The target is a DUF1508 domain-containing protein.

Target sequence: MGLKRRPIYVSQRENPRGDFWYTVRGGNGENVLTSKMYRERWRAIRAARAFIASIAPAPVTFTYWTGPTPQAERDGRGRGRVEHHTERIR

Starting binder: SPEERARFEAAFARQAPYMSEESQRIVREAFELQRRDPEEASRQRYRVILDIGGEEQDMIAKSGFLVTYLLHWVGKIKMTVTPLQ

Every structure here is computed, and every statement about binding is inferred from those models rather than measured.

## Variant 1: L50F, H72E

With L50F and H72E, the binder is predicted to bind far better than the start. Binder loop residue H72 only grazes target K4 and A56, whereas E72 lies against target R6 and forms a salt bridge. In the binder's first strand, F50 makes less contact with target F51 than leucine does. Elsewhere, binder M59 gains contact with target Y22, and binder E55 loses its salt bridge to target R46. The new charge pair is a plausible source of the gain, but neither mutation is isolated here. This variant becomes the parent.

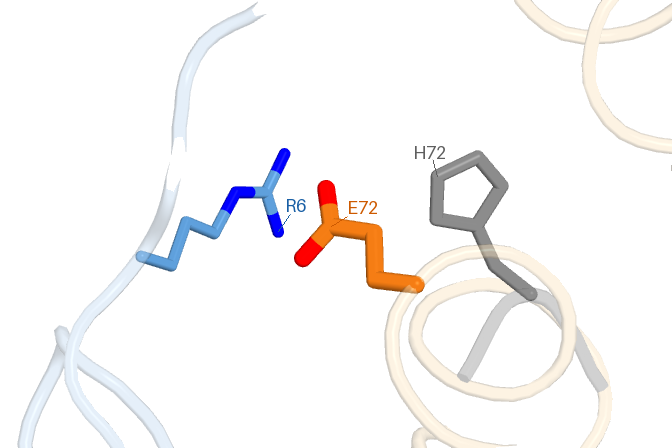
H72E beside target R6, with the old binder laid onto the new pose, the old side chain gray, the new one orange and the target residue blue. Throughout, dashed lines are the polar contacts of just the one model drawn; some don't hold up in repeat predictions, and the text doesn't count them.

## Variant 2: W73L

W73L is computed to be unfavorable. The tryptophan, in a binder loop, spreads across target I8, V24, G26, V32 and I55. Leucine keeps only the I55 contact and the backbone hydrogen bond to target A56, and binder E72 loses its bridge to target R6. In this parent, nothing appears to offset those losses.

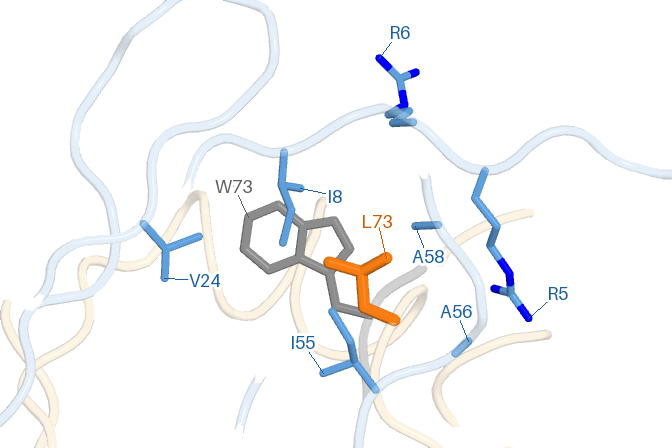
W73L with target R6, I8, V24, I55 and A56.

## Variant 3: D58E, Y69F, E72D

Combining D58E, Y69F and E72D gives a design far inferior by the score. In the binder's second strand, position 58 loses its backbone hydrogen bond to target K36. In its fourth helix, F69 lacks the hydroxyl to bond with target N28, while the shorter D72 no longer pairs with target R6. Each change looks conservative, yet each site loses a polar interaction, so the blame may be shared.

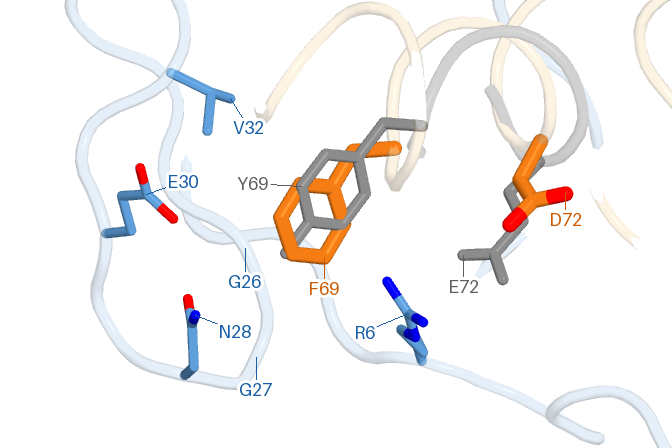
Y69F and E72D near target R6, G26, N28 and V32.

## Variant 4: R36E, D58E, E72N

The R36E, D58E and E72N variant is predicted to bind worse. Position 36, in the binder's second helix, has no lasting target contact either way, and binder E58 this time keeps the backbone bond to target K36. Neutral N72 cannot form the salt bridge to target R6, which is the most visible candidate for the decline.

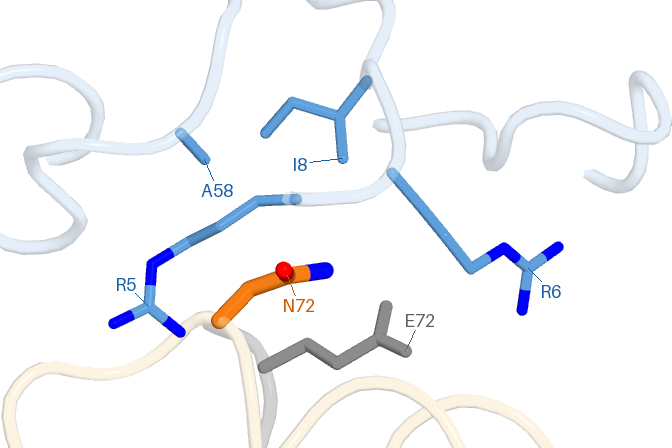
E72N with target R5, R6, I8 and A58.

## Variant 5: D58H, G64S, W73L

Together, D58H, G64S and W73L are computed to be favorable. Binder H58 keeps the backbone bond to target K36 and also rests against that residue. S64, in the binder's fourth helix, hydrogen bonds to target E30, where glycine has no side chain to offer. Binder L73 again covers less than tryptophan, and the bridge from E72 to target R6 again disappears. Since W73L alone is unfavorable, one or both of its companions probably compensate. All three pass into the new parent.

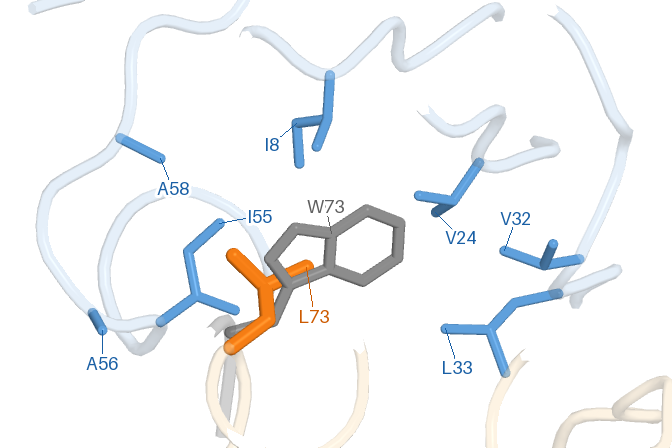
W73L among target I8, V24, V32, I55 and A56.

## Variant 6: I77V

I77V is predicted to bind far worse. The isoleucine, in a binder loop, touches target S54 and I55, while valine reaches only S54. Lost nonpolar contact may contribute, although the removal of one carbon does not readily explain so large a drop.

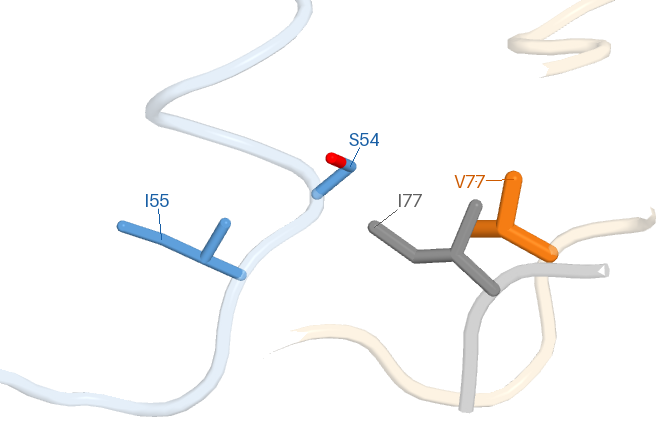
I77V beside target S54 and I55.

## Variant 7: H58F, K62R

Pairing H58F with K62R is computed to be strongly unfavorable. Both binder positions keep their backbone hydrogen bonds to the target backbone, but F58 no longer rests against target K36. In the binder loop, R62 gains a salt bridge to target E30 while giving up lysine's contact and hydrogen bond with target N31. An added charge pair evidently does not guarantee a better prediction.

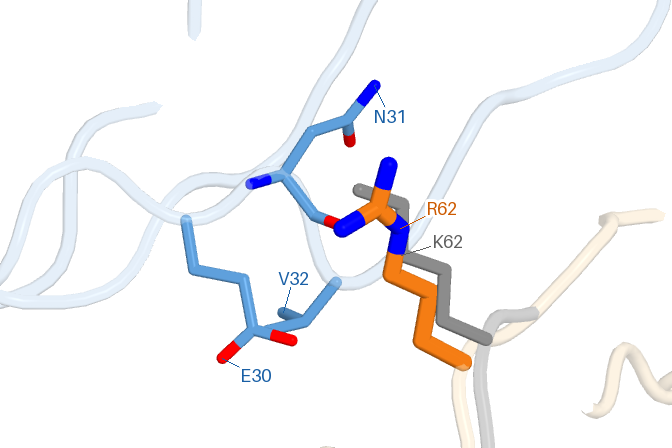
K62R with target E30, N31 and V32.

## Variant 8: Y69Q, L73M

Y69Q with L73M is far inferior to the parent by the score. Binder position 69 moves from target R6 to V32, and M73 touches target I8 and V32 but lacks the backbone bond to target A56. Binder K62 also loses its hydrogen bonds to target N31 and V32. New contacts from binder V48 and L66 apparently cannot replace these links to the target backbone.

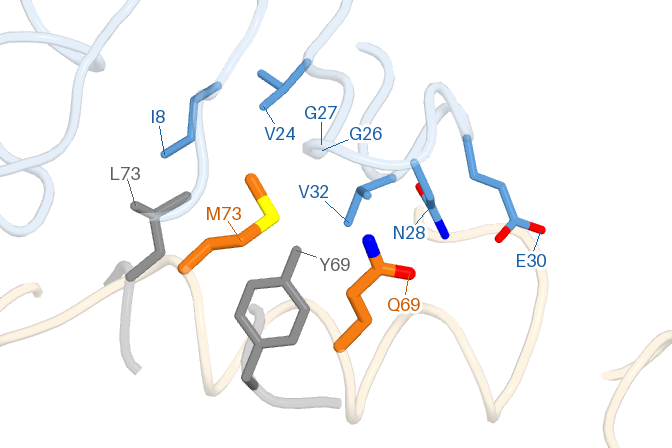
L73M and Y69Q near target I8, V24, E30 and V32.

## Variant 9: Q57L, E72F, L73V

A binder carrying Q57L, E72F and L73V is predicted to bind far worse. It has no reliably modelled position on the target, so only the parent's contacts offer clues. There, second-strand Q57 hydrogen bonds to target Y22 and the backbone of target A47, and E72 pairs with target R5. Leucine and phenylalanine cannot make these polar interactions, and the shorter V73 may also fall short of target I8.

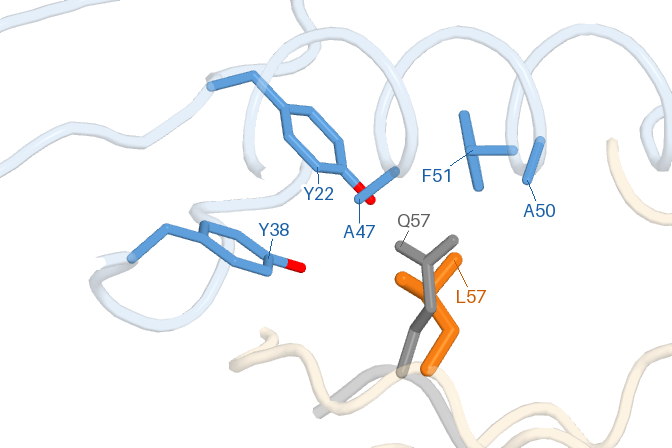
Q57L with target Y22, Y38, A47, A50 and F51.

## Variant 10: F65S

The computed effect of F65S is unfavorable. From the binder's fourth helix, the phenylalanine ring covers target V32 and L33, whereas serine makes no lasting contact. Nearby, binder K62 and S64 lose their hydrogen bonds to the target. The ring probably both buries this nonpolar patch and steadies its neighbors.

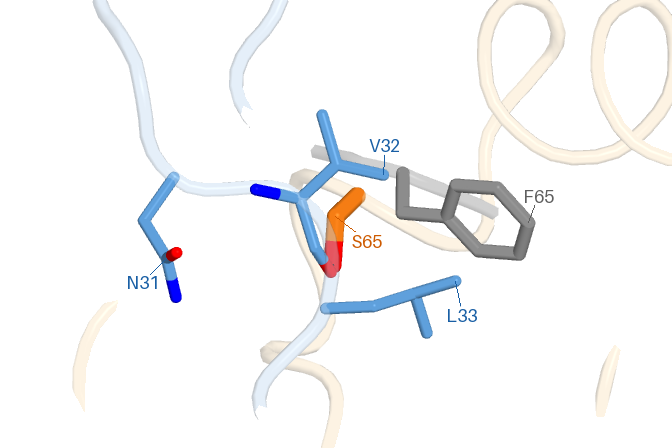
F65S beside target N31, V32 and L33.

## Variant 11: Y69Q

On its own, Y69Q is inferior by the score. Glutamine leaves target R6, hydrogen bonds to target E30 and touches target V32. As in variant 8, binder K62 loses its bonds to the backbone of target N31 and V32. The repeated pattern suggests that Y69Q is enough to disturb that loop, at a cost greater than its new bond repays.

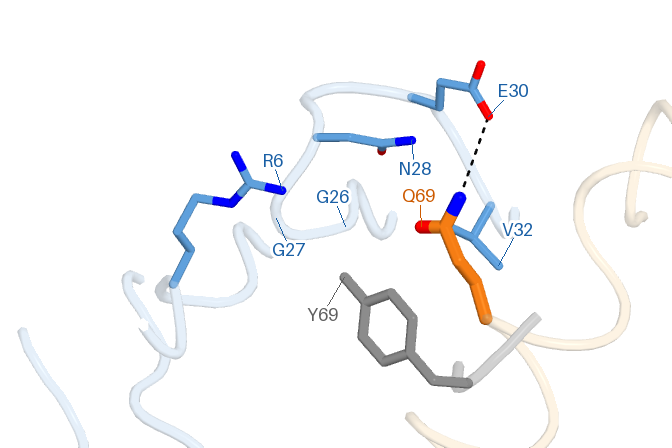
Y69Q with target R6, N28, E30 and V32.

## Variant 12: K62M, S64E

With K62M and S64E, the design is predicted to bind worse. Binder M62 retains the backbone bond to target V32 but loses lysine's contacts with target E30 and N31. Binder E64 replaces a hydrogen bond to target E30 with a nearby negative charge. Removing a base and adding an acid beside a target glutamate likely creates repulsion.

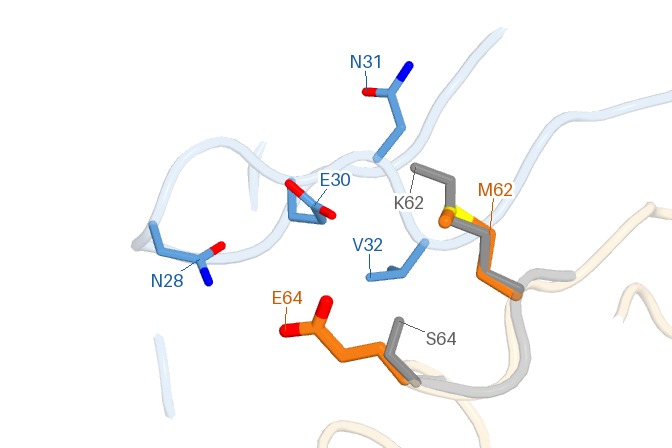
K62M and S64E near target N28, E30, N31 and V32.

## Variant 13: Q57F, M59L, I77T

Q57F, M59L and I77T are jointly computed to be very unfavorable, and no trustworthy pose emerges. In the parent, second-strand M59 nestles among target Y22, L33, S35 and F51, where branched leucine may fit less well. Binder F57 cannot make glutamine's hydrogen bonds, and T77 shrinks a side chain already seen to be sensitive. Any of the three could be responsible.

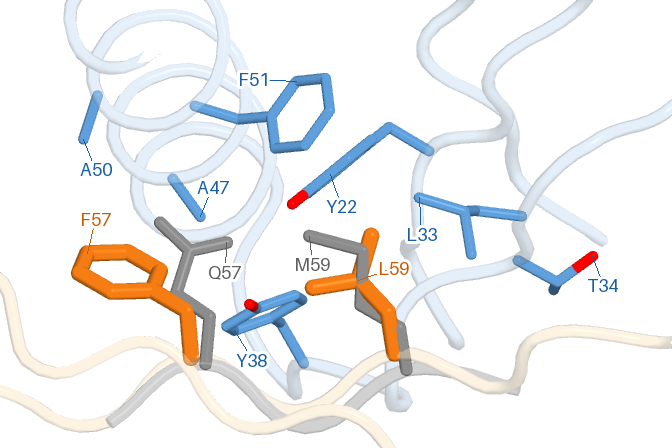
M59L and Q57F among target Y22, L33, A47 and F51.

## Variant 14: I52Y

I52Y is far inferior by the score. The parent's first-strand isoleucine sits against A50, F51 and S54 of the target helix. Tyrosine may be too bulky for that space, but the variant cannot be placed with confidence, so crowding remains an inference.

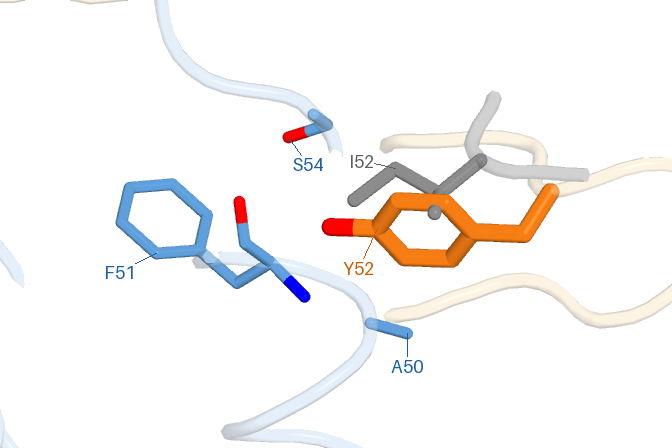
I52Y beside target A50, F51 and S54.

## Variant 15: I52Q, Q57V, H58V

The combination of I52Q, Q57V and H58V is predicted to bind far worse, again without a dependable pose. It makes the binder's nonpolar contact at 52 polar and its hydrogen-bonding side chain at 57 nonpolar, plausibly mismatching both with the target helix. The effect of binder V58 beside target K36 cannot be separated out.

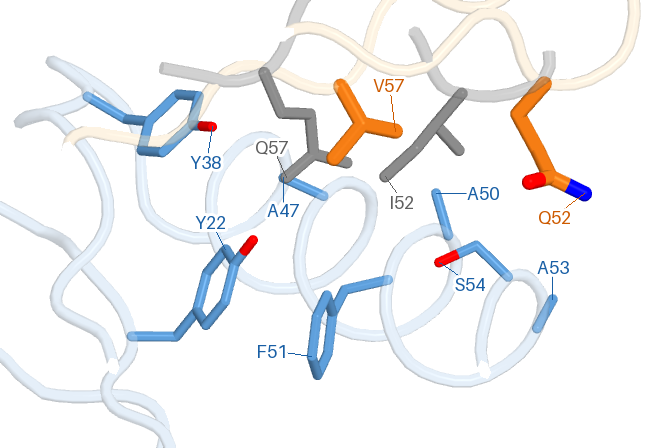
I52Q and Q57V with target Y22, A47, A50, F51 and S54.

## Variant 16: F50L

F50L is predicted to bind better, and it is kept. Binder F50 touches target L33 and F51, while the restored leucine touches only F51. The pose shifts, and R7 in the binder's first helix now hydrogen bonds to the backbone of target L3, though it also approaches the like-charged target R5. Binder M59 loses contact with target Y22 and S35, and K62 loses its bond to target N31. These mixed changes do not clearly explain the gain, but the result suggests that H72E drove the improvement in variant 1.

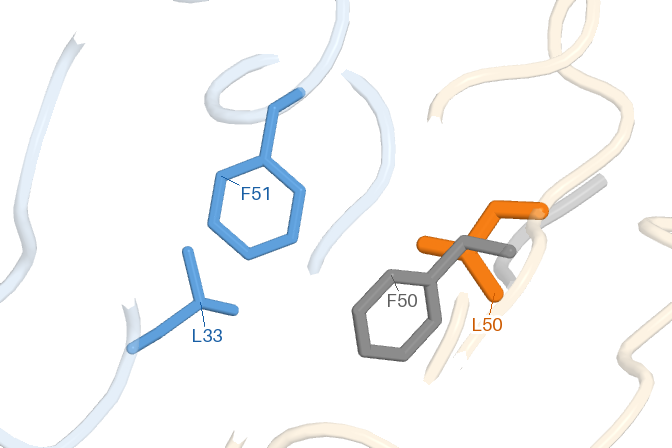
F50L beside target L33 and F51.

## The resulting design

Variant 16 is the best overall. It differs from the start by D58H, G64S, H72E and W73L, has a confidently modelled interface, and is predicted to bind far better.

Final binder: SPEERARFEAAFARQAPYMSEESQRIVREAFELQRRDPEEASRQRYRVILDIGGEEQHMIAKSSFLVTYLLELVGKIKMTVTPLQ

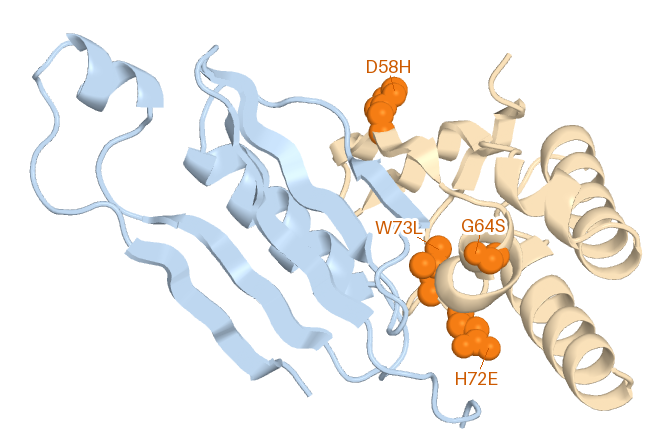
The final complex, with the target pale blue, the binder pale orange and side chains that differ from the start as orange spheres.

## What the target wants

The predictions favor a binder whose positions 58, 60 and 62 pair backbone to backbone with target K36, T34 and V32. Around that pairing they favor nonpolar cover, with binder L50 and I52 on the target helix, M59 and L70 over target L33 and F51, an aromatic F65 over target V32 and L33, and isoleucine at 77 beside target S54. Leucine at binder position 73 is favored over tryptophan only when accompanied by H58 and S64.

Among polar contacts, the models prefer binder Q57 bonding to target Y22 and A47, lysine at 62 and serine at 64 near target E30, and tyrosine at 69 and glutamate at 72 facing target R5 and R6. Several of these preferences rest on combined mutations. The predictions argue against tyrosine at binder position 52, smaller side chains at 65 or 77, and glutamine at 69. Less directly, they disfavor a nonpolar residue at 57, loss of the glutamate at 72, and an acid next to target E30.